User: How does this minibinder sit on its target, a bacterial DUF59 domain-containing protein?

Target: MVTEEKVKEAVAQVIDPEIRLNVVDLGFIYGIEVEEGNVDIKMTLTTRGCPLHQLLSKQVEEVVHSIEGVKSVKVNLVWDPPWSPKMMTDSAKKFLGFRDDMMEE

Starting design: SRRRKIRRMIRLVEEAIREYARLMREIRDEVSKRRLYDVFRALEDALDDFRDDDYDPDAYAELRRSYIYVYIKMQVYKRRLRRLRRRRRRRRR

Folding the sequences together gives this model.
């Protein structure tokens, strides 16, 4: 019933208000694990100093909790590996004007 | 190669420095200027530190992170600046 795909769809409703792109397209979601209605999410942001990290993690918790069959949600903010623009979807890269030569590392 | 990667990163940072100078001439709001200036200073410091040494992968990583953060902030301000330019042209009429 609760699947990683349904969780990812719900999480994609959460928008970074400064960038105006959803957190999945921005590559902020490092992992989703679902085990009998218990959901664990690994999430990052562009920098550790971002003041929005509490707001975004709470919004992720809320949208996932609203899925039928979810018993618990844990959002773990992680900083390793550091976020990189390579983690964004192609549409997010296009929106922000990133070129392929900026992604190489 | 490592040298090609380093040269490309330095060119990207230098391009960002030039673009920052153009944006600062257009921004009138003091709060926005200060926010962008602080982020840009961190990039300049990272570039200066990187140029003074033999290759240091930690210094390169810091430079790349600083550049990417500046780049994102500049794209956001460019969209805001386009809206402000349209409003200024209307007021001249």
């Amino acid at each position: 019933m609760v699947t990683e795909e349904k969780v990812k769809e719900a999480v994609a409703q959460v928008i970074d208000p400064e960038i105006r792109l959803n957190v999945v397209d921005l590559g902020f979601i490092y992992g989703i694990e679902v085990e009998e209605g218990n959901v664990d999410i690994k999430m990052t942001l562009t920098t550790r100093g971002c003041p929005l990290h509490q707001l975004l993690s709470k919004q992720v918790e809320e949208v996932v909790h609203s899925i039928e069959g979810v018993k618990s949600v844990k959002v773990n903010l992680v900083w390793d590996p550091p976020w990189s623009p390579k983690m964004m979807t192609d549409s997010a890269k296009k929106f922000l004007g990133f070129r392929d030569d900026m992604m190489e590392e | 190669s490592r040298r090609r990667k380093i040269r490309r990163m330095i060119r990207l940072v230098e391009e960002a420095i030039r673009e920052y100078a153009r944006l600062m001439r257009e921004i009138r709001d003091e709060v926005s200027k200060r926010r962008l200036y602080d982020v840009f200073r961190a990039l300049e410091d990272a570039l200066d530190d990187f140029r003074d040494d033999d290759y240091d992968p930690d210094a390169y990583a810091e430079l790349r992170r600083s550049y990417i953060y500046v780049y994102i902030k500049m794209q956001v301000y460019k969209r805001r600046l386009r809206r402000l330019r349209r409003r200024r042209r209307r007021r001249r009429r």

Model: Mainly through its third helix. Binder Ile68, Tyr71 and Ile72 cover a largely hydrophobic target patch of Ile19, Trp83, Pro85, Phe98 and Met102. Binder Lys73 forms a salt bridge with target Glu18, as does Arg8, in the binder's first helix, with target Glu104. Structures and binding changes alike reflect a computer model's assessment of each variant, not measurements.

User: What does the replacement Q75E do in the first round?

Model: Binder Gln75, in helix 3, only grazes target Leu96. The result is a predicted loss, so the starting design remains the parent sequence, the best so far. The variant cannot be placed reliably, and that faint contact does not explain why.

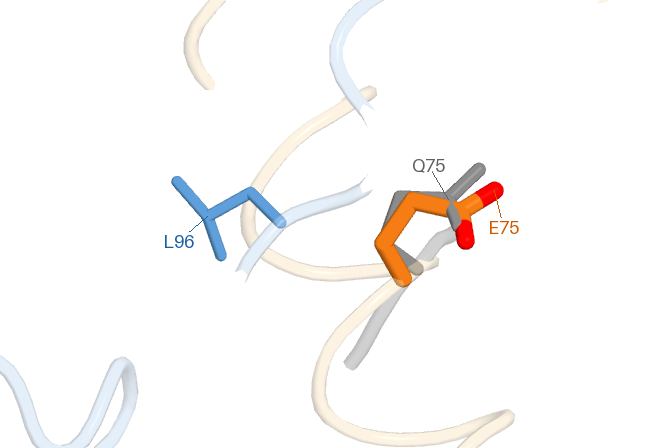
Q75E beside target Leu96, with the old side chain gray, the new one orange and target residues blue. The close-ups each come from a single predicted structure, whose polar contacts are dashed; the description keeps to bonds found in a majority of the models.

User: And Y71R?

Model: Binder Tyr71 hydrogen-bonds to the target's Gly97 backbone and rests against Gly97, Phe98 and Met102. Arginine is predicted to destabilize the complex. No dependable arrangement emerges; a flexible, charged chain probably suits this greasy patch less than a ring.

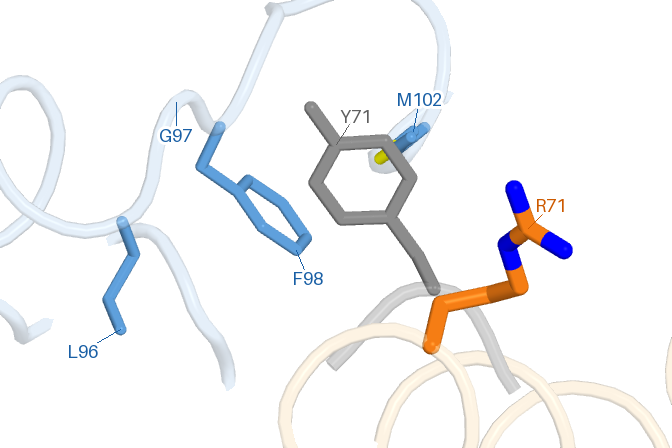
Y71R with target Leu96, Gly97, Phe98 and Met102.

User: What about Q75N?

Model: This shortens the binder amide that brushes target Leu96, and it brings a predicted loss. The binder's placement becomes uncertain, so lost reach is only a possible cause.

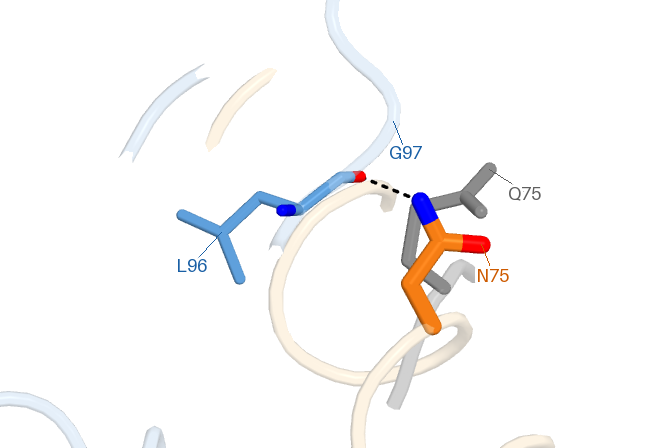
Q75N near target Leu96 and Gly97.

User: How does R64S fare?

Model: Binder Arg64, in helix 3, hydrogen-bonds to the target's Glu104 backbone and leans on Glu105. Serine is predicted to destabilize the complex. The fit is unresolved, but serine is plausibly too short to reach this acidic tail.

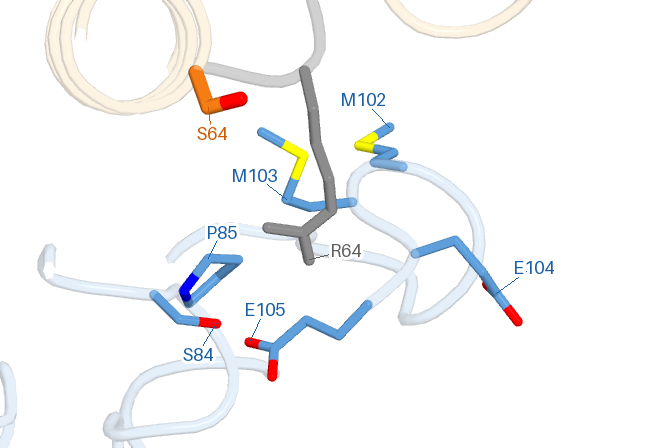
R64S with target Pro85, Glu104 and Glu105.

User: What happens with R35K?

Model: Binder Arg35, in helix 2, has no lasting contact with the target. The round gives a predicted gain, and Lys35 enters the parent sequence. Lysine makes no steady contact either, so the contacts offer no explanation.

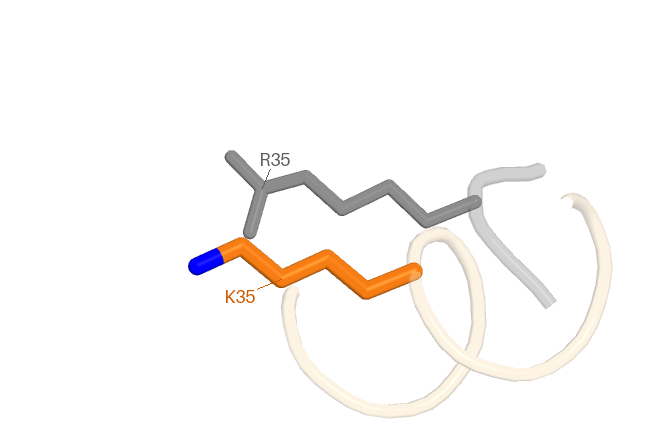
R35K, with no target residue close enough to draw.

User: And E15F?

Model: In the parent sequence, Glu15 of helix 1 forms a salt bridge with target Arg99. Phenylalanine produces a predicted loss. It leaves no trustworthy pose, perhaps because a neutral ring cannot replace the charge pairing.

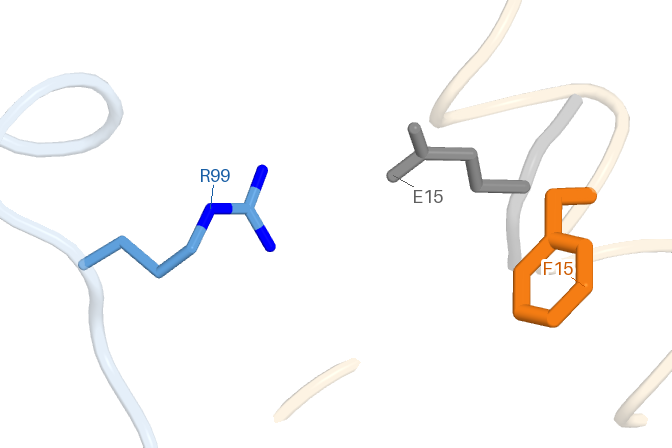
E15F beside target Arg99.

User: What does R64Y do?

Model: It replaces the binder arginine lying along target Glu104 and Glu105. Tyrosine is predicted to stabilize the complex and is kept. It meets target Pro85 and Glu104 and hydrogen-bonds to the Met102 and Glu104 backbone. Binder Tyr60 also gains a hydrogen bond and packing with target Glu104, while binder Arg8 loses its packing there. A rigid ring with a polar tip may hold the tail better.

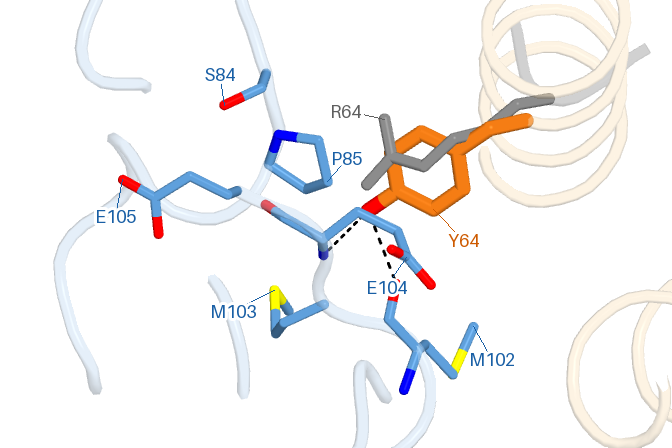
R64Y with target Pro85, Met102 and Glu104.

User: How about K73L?

Model: Binder Lys73, in helix 3, pairs with target Glu18. Leucine gives a predicted loss. It hardly reaches Glu18, and binder Gln75, Val76 and Arg83 lose packing. The missing charge pair probably matters, despite new contacts elsewhere, including a bridge from binder Lys35 to that glutamate.

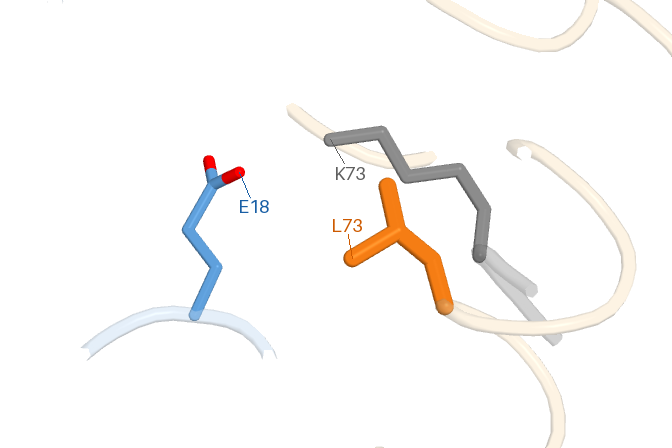
K73L beside target Glu18.

User: And Y64F?

Model: Binder Tyr64 touches target Pro85 and bonds to the Met102 and Glu104 backbone. Removing its hydroxyl causes a large predicted loss. The variant has no reliable placement, suggesting that the ring is insufficient without those hydrogen bonds.

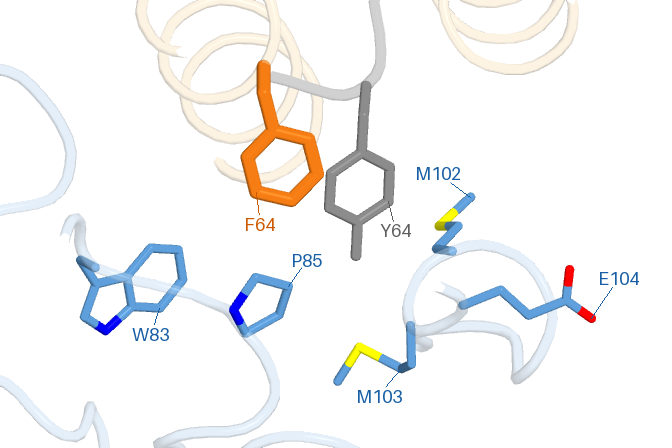
Y64F with target Pro85, Met102 and Glu104.

User: What comes of Y71H?

Model: Binder Tyr71 now bonds to the backbone of target Leu96 and Gly97 and packs against Gly97, Phe98 and Met102. Histidine yields a predicted gain and joins the parent sequence. It keeps both bonds and the Phe98 and Met102 contacts, though binder Tyr64 leaves target Pro85. A smaller polar ring may fit more comfortably.

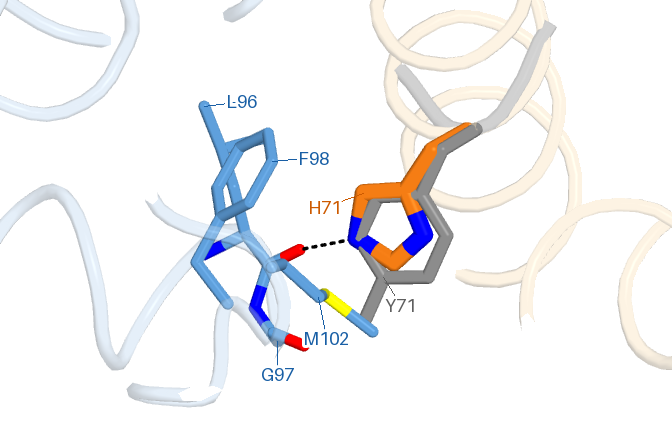
Y71H with target Leu96, Gly97, Phe98 and Met102.

User: What about D52S/R79K/R80E together?

Model: Binder Asp52, in a loop, and Arg80, in helix 3, lack steady target partners, while Arg79 lies against target Phe95 and bonds to its backbone. Predicted binding is essentially unchanged, so the parent sequence stays. Lys79 preserves those contacts, and Glu80 pairs with target Arg20. Binder Tyr64 regains target Pro85 as binder Tyr69 loses target Thr47. The individual effects cannot be separated.

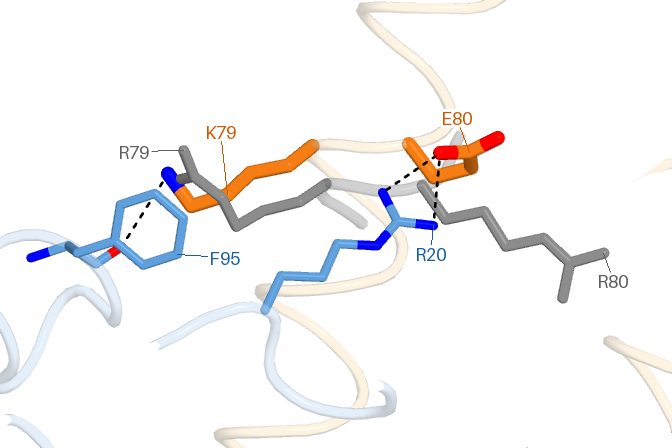
R79K and R80E with target Arg20 and Phe95.

User: How does Q75E behave in this parent sequence?

Model: Binder Gln75 now rests on target Leu96. The replacement is predicted to be neutral and is not adopted. Glutamate keeps the same contact. Given the earlier loss, its effect seems to depend on the surrounding design.

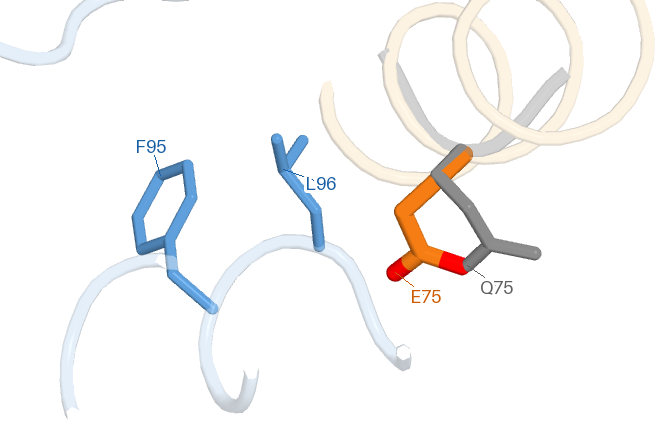
Q75E with target Phe95 and Leu96.

User: And Y64N/R79M/R83A?

Model: Binder Tyr64 bonds to the target's tail, Arg79 holds target Phe95, and Arg83, also in helix 3, touches the like-charged target Arg20. The set is predicted to destabilize the complex. Asn64 and Ala83 make no lasting contact, Met79 keeps the packing without the hydrogen bond, and binder Tyr60 releases target Glu104. Losing Tyr64 is a plausible cause, but this round does not isolate it.

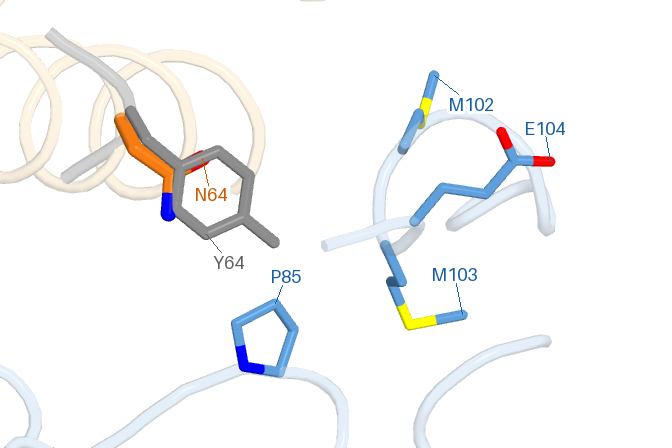
Y64N with target Pro85, Met102 and Glu104.

User: What does F40Y do?

Model: Binder Phe40, in helix 2, has no regular target partner. Predicted stability holds about level, and phenylalanine stays. Binder Tyr64 picks up target Pro85, but the added hydroxyl apparently finds nothing on the target to engage.

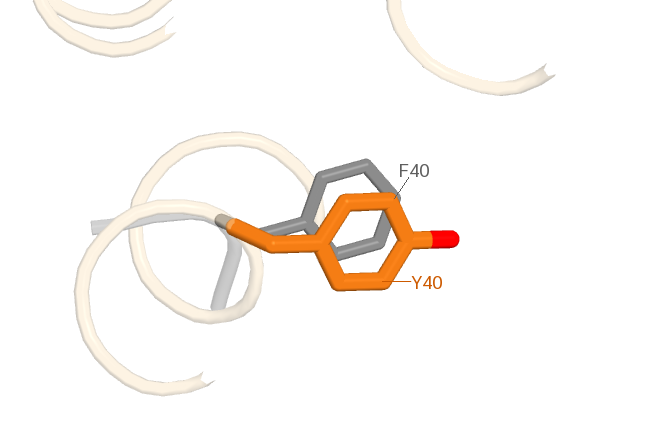
F40Y, with no target residue near enough to show.

User: How does Y37R/Y69R/R79K fare?

Model: Binder Tyr37, in helix 2, makes no persistent target contact. Tyr69, in helix 3, lies on target Thr46 and Thr47 and bonds to the Thr46 backbone, while binder Arg79 holds target Phe95. The combination brings a predicted gain, and all three replacements are carried forward. Arg37 remains unengaged, Arg69 retains only Thr47, and Lys79 keeps the Phe95 interactions. These contacts do not account for the gain, and no single replacement can be credited.

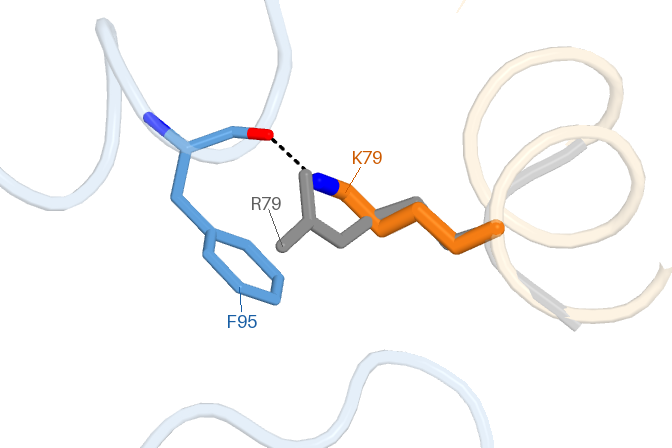
R79K beside target Phe95.

User: And L12F?

Model: Binder Leu12, in helix 1, nestles against target Asp101 and Met102. Phenylalanine is predicted to destabilize the complex greatly. No convincing pose results, possibly because the larger, rigid ring crowds this spot.

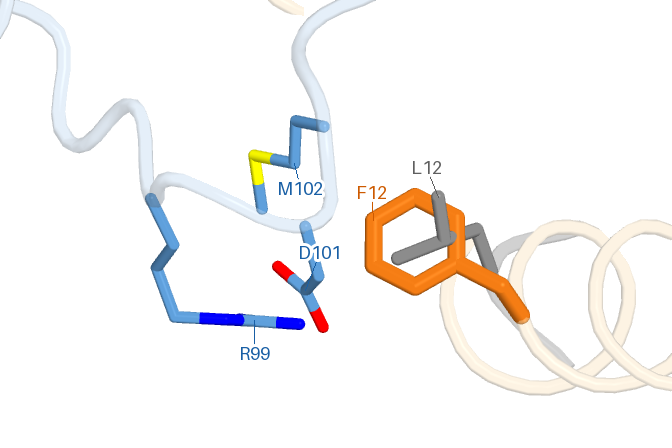
L12F laid onto the earlier design's pose, with target Arg99, Asp101 and Met102.

User: What about R69L?

Model: Binder Arg69 leans on target Thr47. Predicted binding hardly moves, so arginine stays. Leucine only skims target Thr46 and Thr47, suggesting that this contact contributes little.

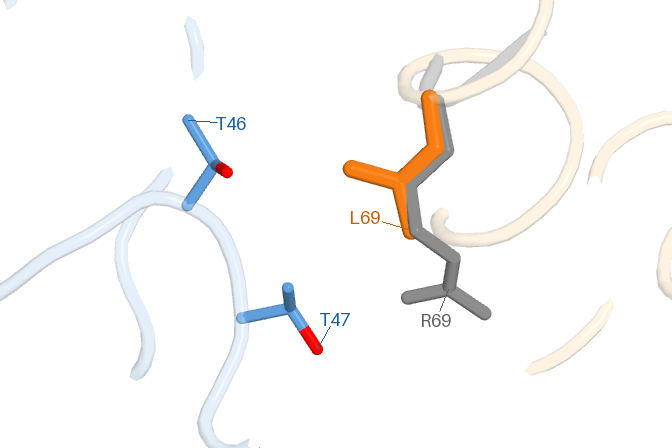
R69L with target Thr46 and Thr47.

User: Which design comes out best overall?

Model: The one carrying R35K/Y37R/R64Y/Y69R/Y71H/R79K, with a large predicted gain over the start and a confidently modelled interface.

Final design: SRRRKIRRMIRLVEEAIREYARLMREIRDEVSKRKLRDVFRALEDALDDFRDDDYDPDAYAELYRSYIRVHIKMQVYKKRLRRLRRRRRRRRR

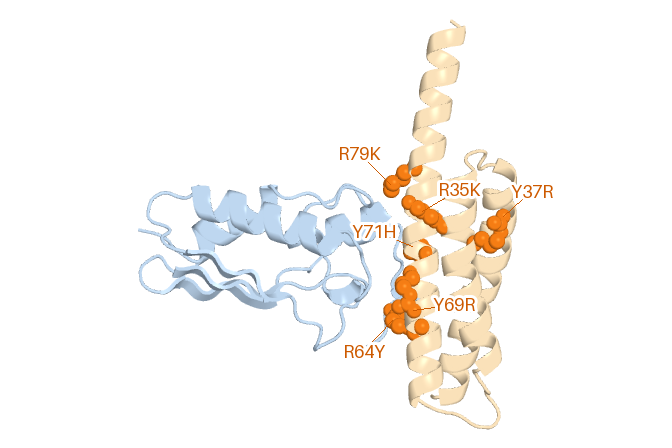
The final complex, with the target pale blue, the binder pale orange and side chains that differ from the start as orange spheres.

User: So what does this target want from a binder?

Model: The predictions favor a helix that combines hydrophobic packing with hydrogen bonds to the target's backbone. Binder Ile68 and Ile72 cover the patch around target Phe98, although no round tests them. At binder position 64, tyrosine is preferred, apparently because its hydroxyl reaches the backbone of target Met102 and Glu104. Position 71 suits a hydrogen-bonding ring, with histidine ahead of tyrosine.

Around that center, the predictions favor leucine at binder position 12 and complementary charges, with Glu15 facing target Arg99 and Lys73 facing target Glu18. Lysine is preferred at binder position 35 for unclear reasons, position 69 appears tolerant, and either lysine or arginine at 79 engages target Phe95.

They argue against phenylalanine or short side chains at binder position 64, arginine at 71, a bulky ring at 12, and hydrophobic replacements for the charges at 15 and 73. Glutamine remains the safest predicted choice at 75.